# Changing a nanobody against a nucleotidyl transferase domain

The target was a polymerase nucleotidyl transferase domain-containing protein from Pseudomonadota. Its site spanned helical, strand and loop residues, both hydrophobic and charged.

Target sequence: MKRLPIDQETLKNLCQKYRIRRLALFGSVLKGTENLDSDIDLIVEFYQDTQPTLFDLVMMEEAFSKLMKRPVDLRTPAELSRYFRKQVLEEAEVQYESA

Starting nanobody: QVQLQESGGGSVQAGGSLTLSCAASGYTNITVSSGWFRQAPGKENEGVAAIIYRGDIPTYADSVKGRFTISRDNAKDTVYLRMNSLKPEDTAIYYCASLVLNPRVPLWYLYWGQGTQVTVSS

This is the structural model for those sequences.
Amino acid sequence: MKRLPIDQETLKNLCQKYRIRRLALFGSVLKGTENLDSDIDLIVEFYQDTQPTLFDLVMMEEAFSKLMKRPVDLRTPAELSRYFRKQVLEEAEVQYESA
Amino acid sequence: QVQLQESGGGSVQAGGSLTLSCAASGYTNITVSSGWFRQAPGKENEGVAAIIYRGDIPTYADSVKGRFTISRDNAKDTVYLRMNSLKPEDTAIYYCASLVLNPRVPLWYLYWGQGTQVTVSS
């Protein structure tokens, strides 16, 4: 699956609500080994001035899971090796990016 | 991989106290934050308390401020939720969650425990 199973306006509104700059598919869903019960792995990049709390991340993950009607695992970039970080971000399928 | 194990749940009369524990194993030195969440029957998941490990900075839901205290013991890789002045509306399954760096794929991951029941009778 290369696109999330939700309406694009709904996706945009949710990303704007949580101040998400970029949202991308990652992991088994991106690799085409996905089945109906597989978790959706998303990489979430926030605006530079945004520092989500644990509460924010949990609520966000539940909101996406409810909309996707499937479990969603949110990931946020951390310290990555230069090679590995580039490879991961290039292989992820961008679903939302702010202008 | 991080594994979280809750304990300390049970039944108590209104006005009573309980302390929940969340023991972590695995890559605990890279944990950034841990917290407690609860879900009562027919209600949505609710954040209760969280602690940011750097500086041990706690955050509480308004409904539990002054009654609940989150703390942690670095030596035991354990996070605690001390619950005082319990009310029937505190009845729920309580879940521990931790935000942890995965050293194999250095992204921050959210890990969950399996939950522990807290029942407060009037």

All structures and outcomes here were computed rather than measured. Numbering runs sequentially along each chain, not by an antibody scheme, and residues belong to the binder unless labelled as the target's.

## Asn102 to Arg, Leu110 to Ile

With arginine in place of Asn102 and isoleucine in place of Leu110, both in CDR3, the mutant was predicted to bind about as well as the starting design. Neither could be placed reliably on the target, so the start remained the running best.

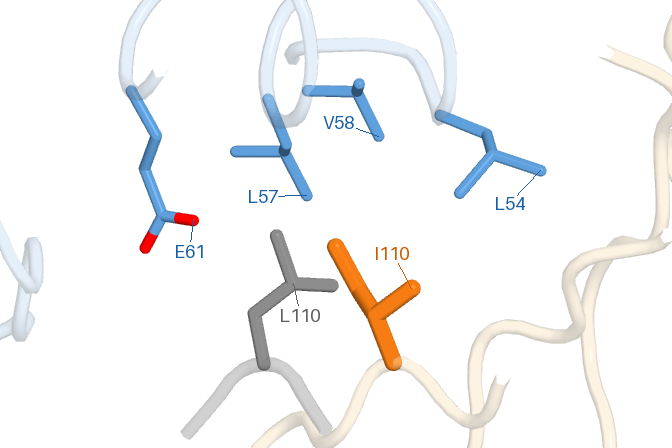
Isoleucine in place of Leu110 near target Leu54, Leu57 and Val58, with the old side chain gray, the new one orange and the target blue. Only one of the repeated predictions is pictured each time, with dashes for its possible hydrogen bonds; some don't hold up in repeat predictions, and the text doesn't count them.

## Ser34 to Tyr, Thr59 to Ser

The mutant with tyrosine in place of Ser34 (CDR1) and serine in place of Thr59 (CDR2) underperformed the running best in the prediction. Its placement was also uncertain, leaving no contacts to explain why.

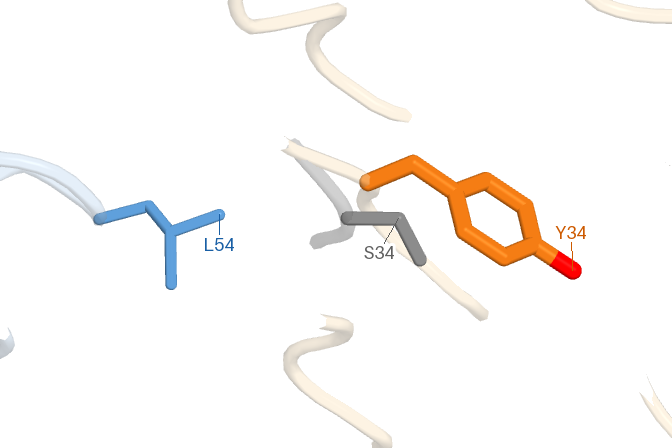
Tyrosine in place of Ser34, with target Leu54.

## Ser34 to Val, Trp108 to Tyr

Once valine stood in place of Ser34 and tyrosine in place of Trp108 (CDR3), the predicted interaction weakened. Again no dependable binding arrangement emerged, and the start was retained.

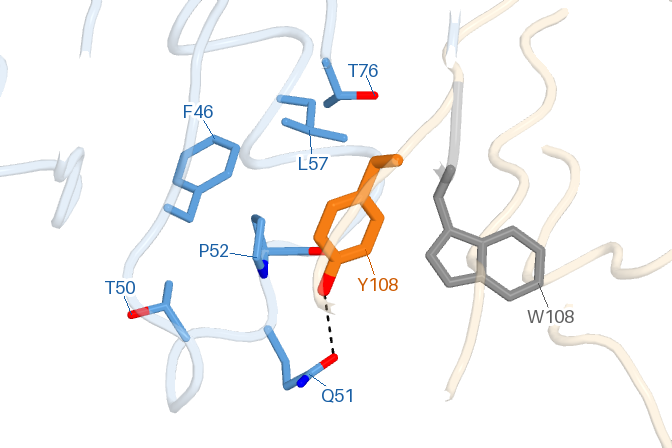
Tyrosine in place of Trp108 near target Pro52, Leu57 and Thr76, the old binder overlaid on the new pose.

## Pro106 to Gly, Trp108 to Gln

With glycine in place of Pro106 and glutamine in place of Trp108, both in CDR3, the mutant was predicted to bind far more tightly and became the running best. A defined pose appeared. Gly106 hydrogen-bonded backbone to backbone with target Ala78. Gln108 did likewise with target Thr76, formed a further hydrogen bond to it and rested against target Ala78.

Proline lacks an amide hydrogen and restricts the backbone, so glycine may have freed the loop to pair with the target. Glutamine also offers a slimmer, more polar side chain than tryptophan. Neither change could be credited alone.

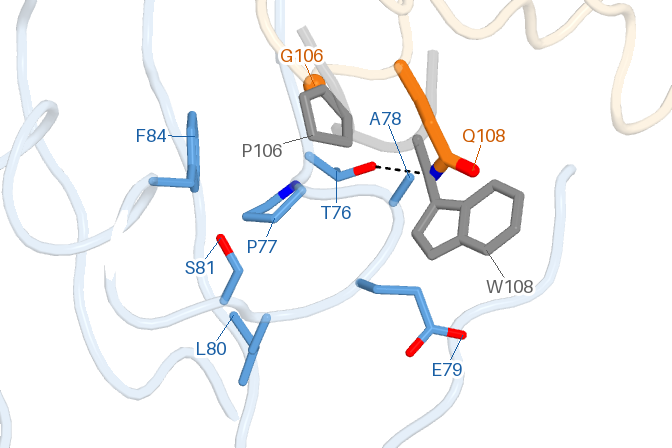
Glutamine in place of Trp108 and glycine in place of Pro106, with target Thr76, Pro77 and Ala78.

## Asn102 to Arg, Leu110 to Ile, on the new background

The mutant with arginine in place of Asn102 and isoleucine in place of Leu110 was predicted to outbind the running best, and replaced it. Position 102 had no persistent target contact before or after. Leu110 had lain against target Leu57 and Val58, whereas Ile110 met target Leu54 and Leu57.

The branched isoleucine perhaps fitted this hydrophobic patch better, though arginine may have contributed. The same pair had made little difference earlier, suggesting that it needed a settled loop to help.

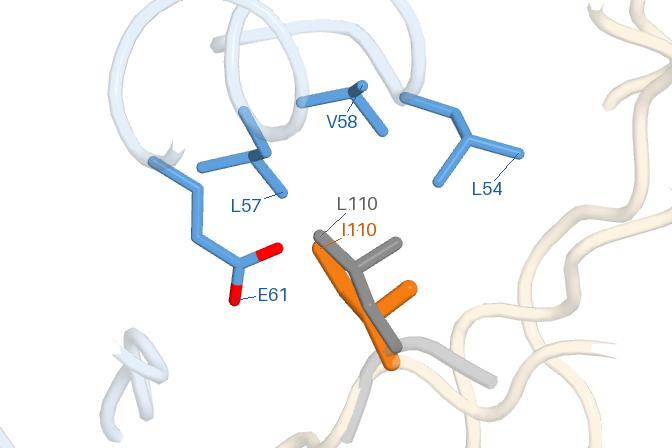
Isoleucine in place of Leu110, with target Leu54, Leu57, Val58 and Glu61.

## Leu107 to Phe, Ile110 to Tyr

Once phenylalanine stood in place of Leu107 (CDR3) and tyrosine in place of Ile110, the predicted interaction weakened sharply. Leu107 had nestled against target Ile43 and Arg75, and Ile110 against the target's leucines. The pose became unreliable, possibly because rings fitted these spaces poorly.

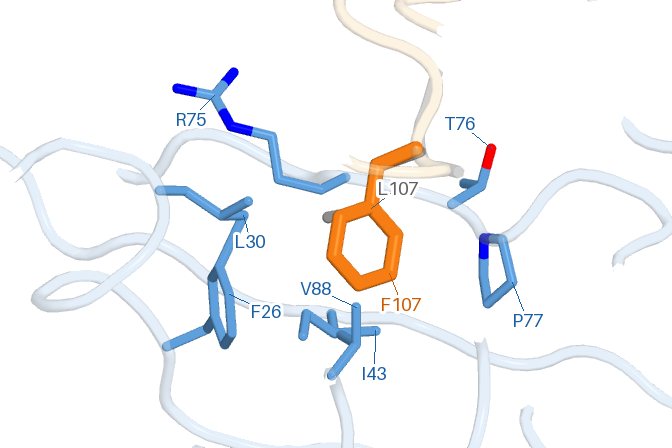
Phenylalanine in place of Leu107 near target Ile43 and Arg75, overlaid on the earlier pose.

## Ser34 to Leu, Gly35 to Met

With leucine in place of Ser34 and methionine in place of Gly35, both in CDR1, the mutant was predicted to bind far more loosely. The small originals had only grazed target Leu54. Their replacements left no trustworthy pose, perhaps through crowding.

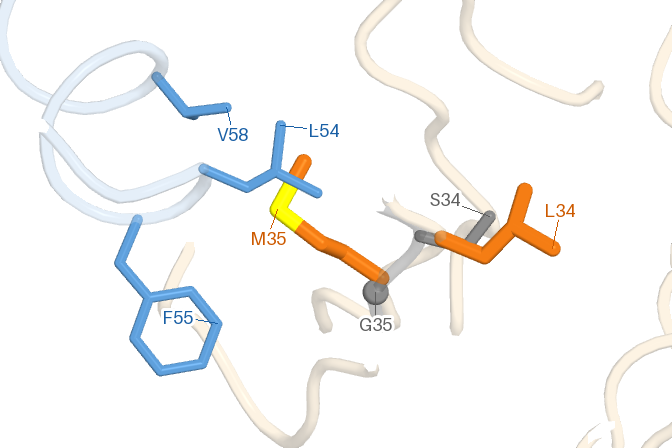
Methionine in place of Gly35 and leucine in place of Ser34 near target Leu54, Phe55 and Val58, overlaid on the earlier pose.

## Leu99 to Ala, Leu107 to Val

The mutant with alanine in place of Leu99 (CDR3) and valine in place of Leu107 fell far below the running best in predicted binding. Its placement became uncertain. Shorter side chains plausibly gave up the packing of Leu99 against target Leu57 and of Leu107 against target Ile43 and Arg75.

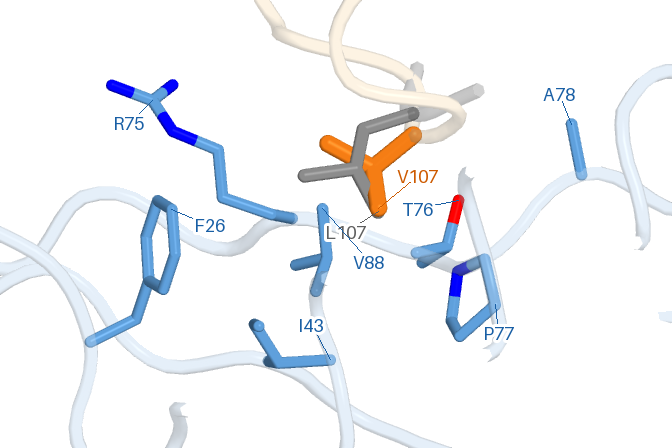
Valine in place of Leu107, with target Phe26, Ile43 and Arg75.

## Gly35 to Trp, Leu107 to Gln

Once tryptophan stood in place of Gly35 and glutamine in place of Leu107, the predicted interaction weakened greatly, with no clear pose. Either bulk beside target Leu54 or a polar amide against hydrophobic target Ile43 could have been responsible.

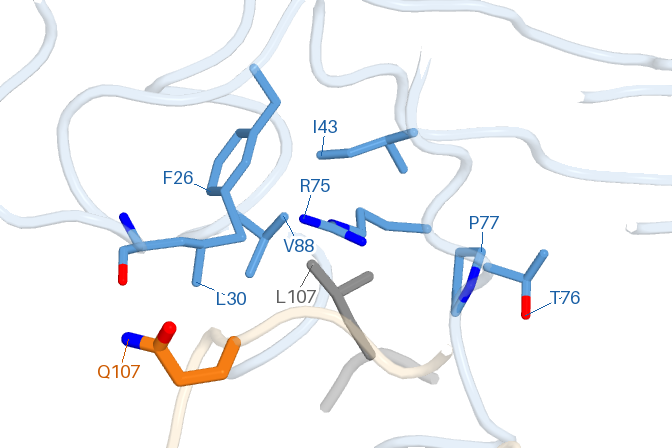
Glutamine in place of Leu107 near target Ile43 and Arg75, overlaid on the earlier pose.

## Gly35 to Pro, Gly106 to Trp

With proline in place of Gly35 and tryptophan in place of Gly106, the mutant was predicted to bind much more loosely and could not be positioned reliably. Both changes restrict backbone freedom, which may have disturbed CDR1 or the pairing of position 106 with target Ala78.

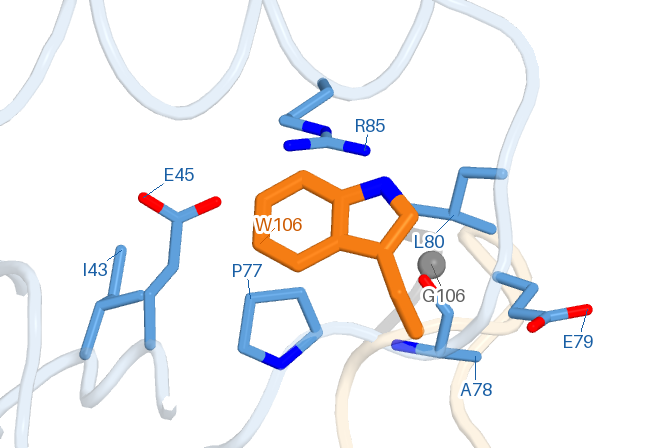
Tryptophan in place of Gly106 near target Pro77, Ala78 and Leu80, overlaid on the earlier pose.

## Ser33 to Ile, Ile110 to Val

The mutant with isoleucine in place of Ser33 (CDR1) and valine in place of Ile110 was predicted to underperform the running best by a wide margin. No firm pose remained. Ser33 had merely brushed target Leu54, so isoleucine might have crowded it, while valine might have underfilled the target's leucine patch.

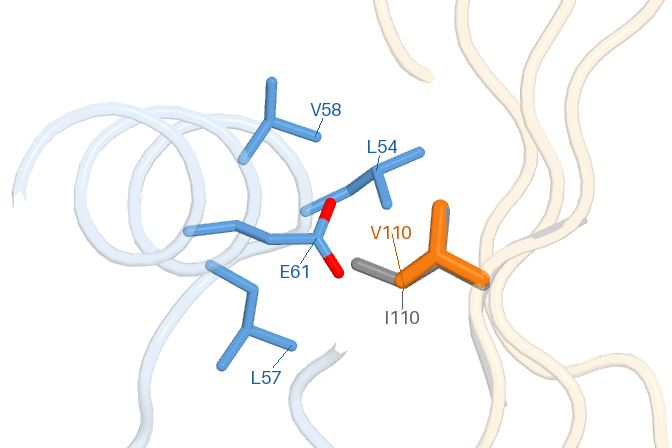
Valine in place of Ile110 near target Leu54 and Leu57, overlaid on the earlier pose.

## Tyr109 to Ile, Ile110 to Ser

Once isoleucine stood in place of Tyr109 (CDR3) and serine in place of Ile110, the predicted interaction weakened steeply and the pose became doubtful. The changes removed a ring from target Arg75 and a hydrophobic side chain from target Leu54 and Leu57, and either loss could have mattered.

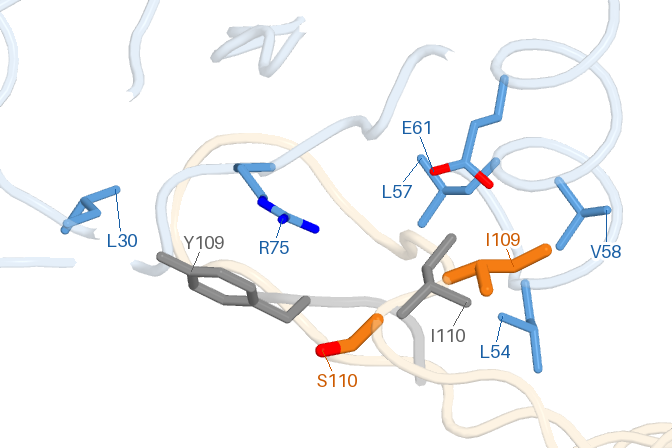
Serine in place of Ile110 and isoleucine in place of Tyr109 near target Leu54, Leu57 and Arg75, overlaid on the earlier pose.

## Gly35 to Glu, Leu101 to Phe

With glutamate in place of Gly35 and phenylalanine in place of Leu101 (CDR3), the mutant was predicted to bind far more loosely, and in a different pose. Position 35 left target Leu54 for a hydrogen bond to target Ser81, a salt bridge with target Arg82 and contact with target Tyr83. Position 101 moved from target Ala78 to Leu54. These new contacts apparently could not compensate for the old arrangement.

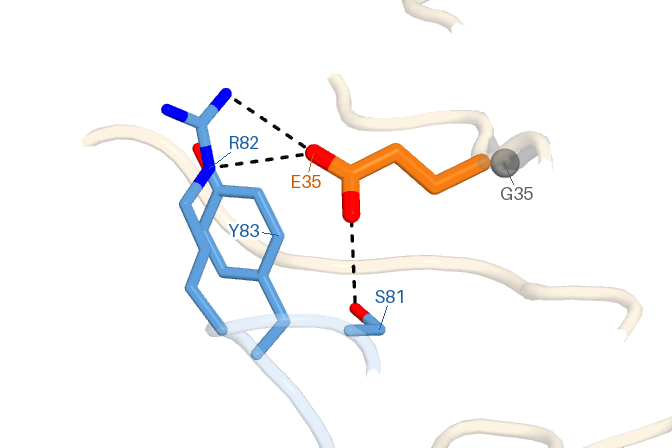
Glutamate in place of Gly35 with target Ser81, Arg82 and Tyr83, the old binder overlaid on the new pose.

## Ser33 to Lys, Gly106 to Ala

The mutant with lysine in place of Ser33 and alanine in place of Gly106 trailed the running best badly in predicted binding, without a credible pose. Lysine may have suited hydrophobic target Leu54 poorly, or alanine may have strained the loop beside target Ala78.

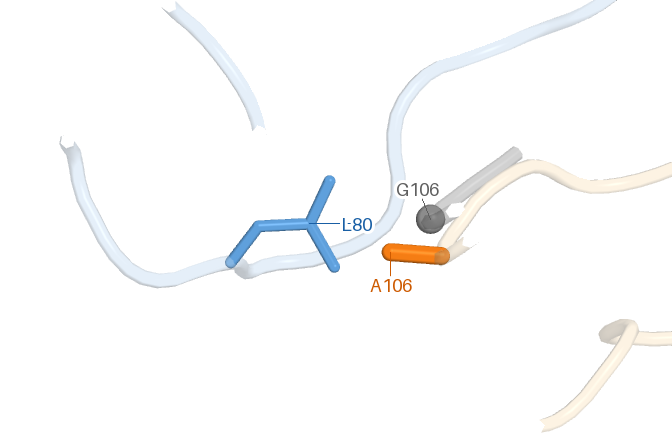
Alanine in place of Gly106 near target Leu80, overlaid on the earlier pose.

## Leu101 to Phe, Tyr109 to Met

Once phenylalanine stood in place of Leu101 and methionine in place of Tyr109, the predicted interaction weakened. The positions kept their respective contacts with target Ala78 and Arg75, and Ile110 additionally reached target Val58. The contacts did not explain the decline, though an aromatic ring may suit arginine better than methionine does.

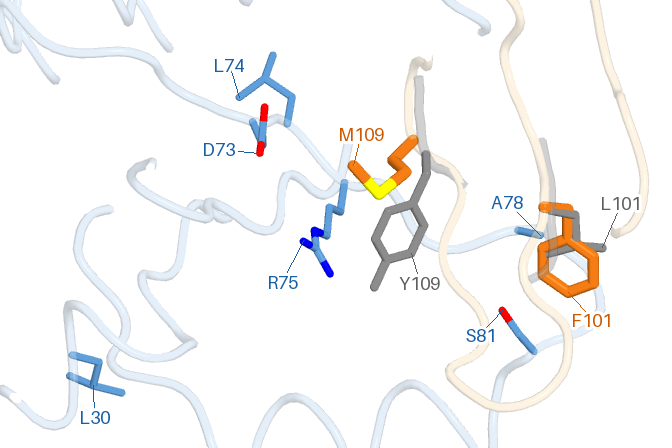
Methionine in place of Tyr109 and phenylalanine in place of Leu101, with target Arg75 and Ala78.

## Ser33 to Asp, Tyr109 to Ser

With aspartate in place of Ser33 and serine in place of Tyr109, the mutant was predicted to bind more loosely. Asp33 pressed closer to target Leu54, Ser109 added a hydrogen bond to its contact with target Arg75, and Ile110 gained target Val58. However, Leu107 lost target Ile43. That loss, the missing ring or a charge against leucine may have outweighed the gains.

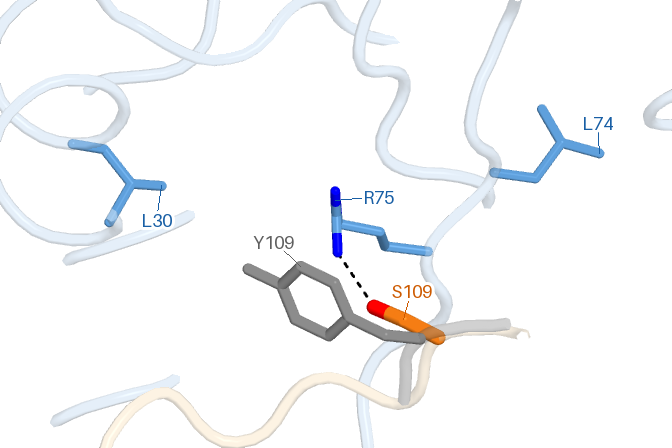
Serine in place of Tyr109, with target Leu30, Leu74 and Arg75.

## Val32 to Leu, Ile57 to Ser

The mutant with leucine in place of Val32 (CDR1) and serine in place of Ile57 (CDR2) was predicted to underperform the running best. Neither position touched the target consistently before or after, so contacts offered no explanation.

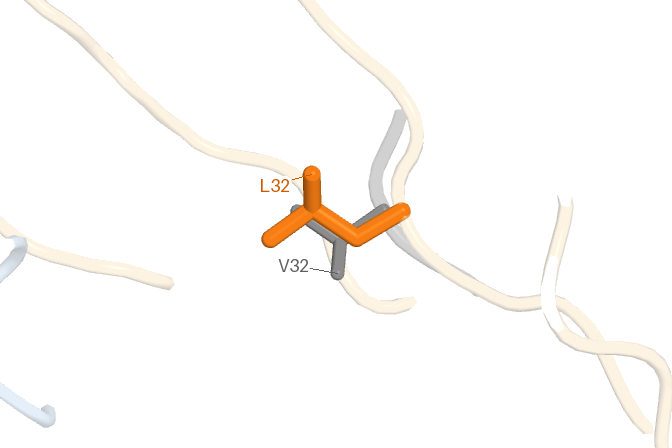
Leucine in place of Val32, with no target residue close enough to draw.

## Gly106 to Asp, Tyr109 to Leu

Once aspartate stood in place of Gly106 and leucine in place of Tyr109, the predicted interaction weakened greatly. Yet Asp106 kept the backbone bond with target Ala78 and added a hydrogen bond to target Ser81, while Leu109 still met target Arg75. Backbone strain or the missing ring might account for what the contacts did not.

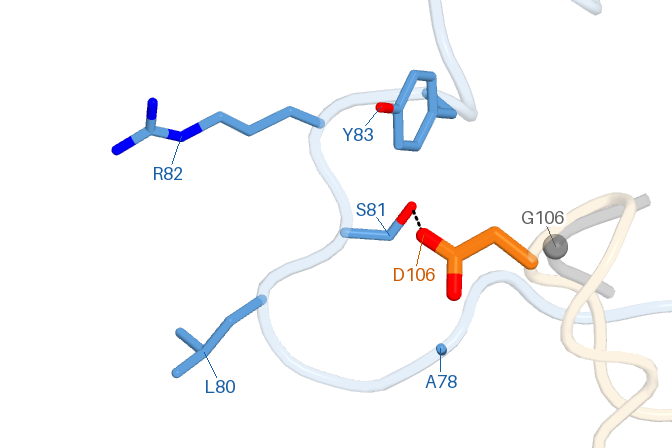
Aspartate in place of Gly106, with target Ala78, Leu80 and Ser81.

## What this target wants from a binder

The overall best carried Arg102, Gly106, Gln108 and Ile110. It was predicted to bind far better than the start, with a moderately confident interface.

Final nanobody: QVQLQESGGGSVQAGGSLTLSCAASGYTNITVSSGWFRQAPGKENEGVAAIIYRGDIPTYADSVKGRFTISRDNAKDTVYLRMNSLKPEDTAIYYCASLVLRPRVGLQYIYWGQGTQVTVSS

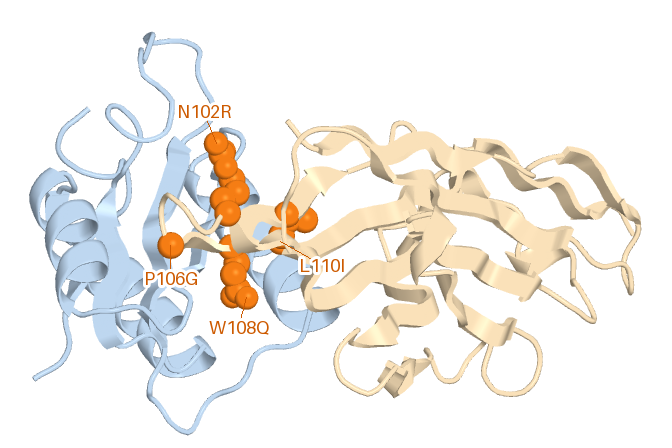
The final complex, with the target pale blue, the binder pale orange and the changed side chains as orange spheres.

The predictions favored a CDR3 that paired backbones with target Thr76 and Ala78, using flexible glycine at 106 and polar glutamine at 108. Around these, they favored medium aliphatic side chains: Leu107 against target Ile43 and Arg75, Ile110 against target Leu54 and Leu57, Leu99 against target Leu57 and Leu101 against target Ala78. Aromatic Tyr109 was preferred against target Arg75.

The unchanged framework also contributed. Phe37 met target Leu54, Phe55 and Val58, and Trp112 met target Val58, while Ala50 of CDR2 touched target Phe55. Glu44 formed a salt bridge with target Lys66, and Asn45 hydrogen-bonded to target Glu62.

Because changes came in pairs, single-position preferences remained inferences. The predictions argued against enlarging positions 33 to 35, replacing Gly106 or Tyr109, and making 107 or 110 smaller, aromatic or polar. Extra hydrogen bonds did not by themselves improve predicted binding.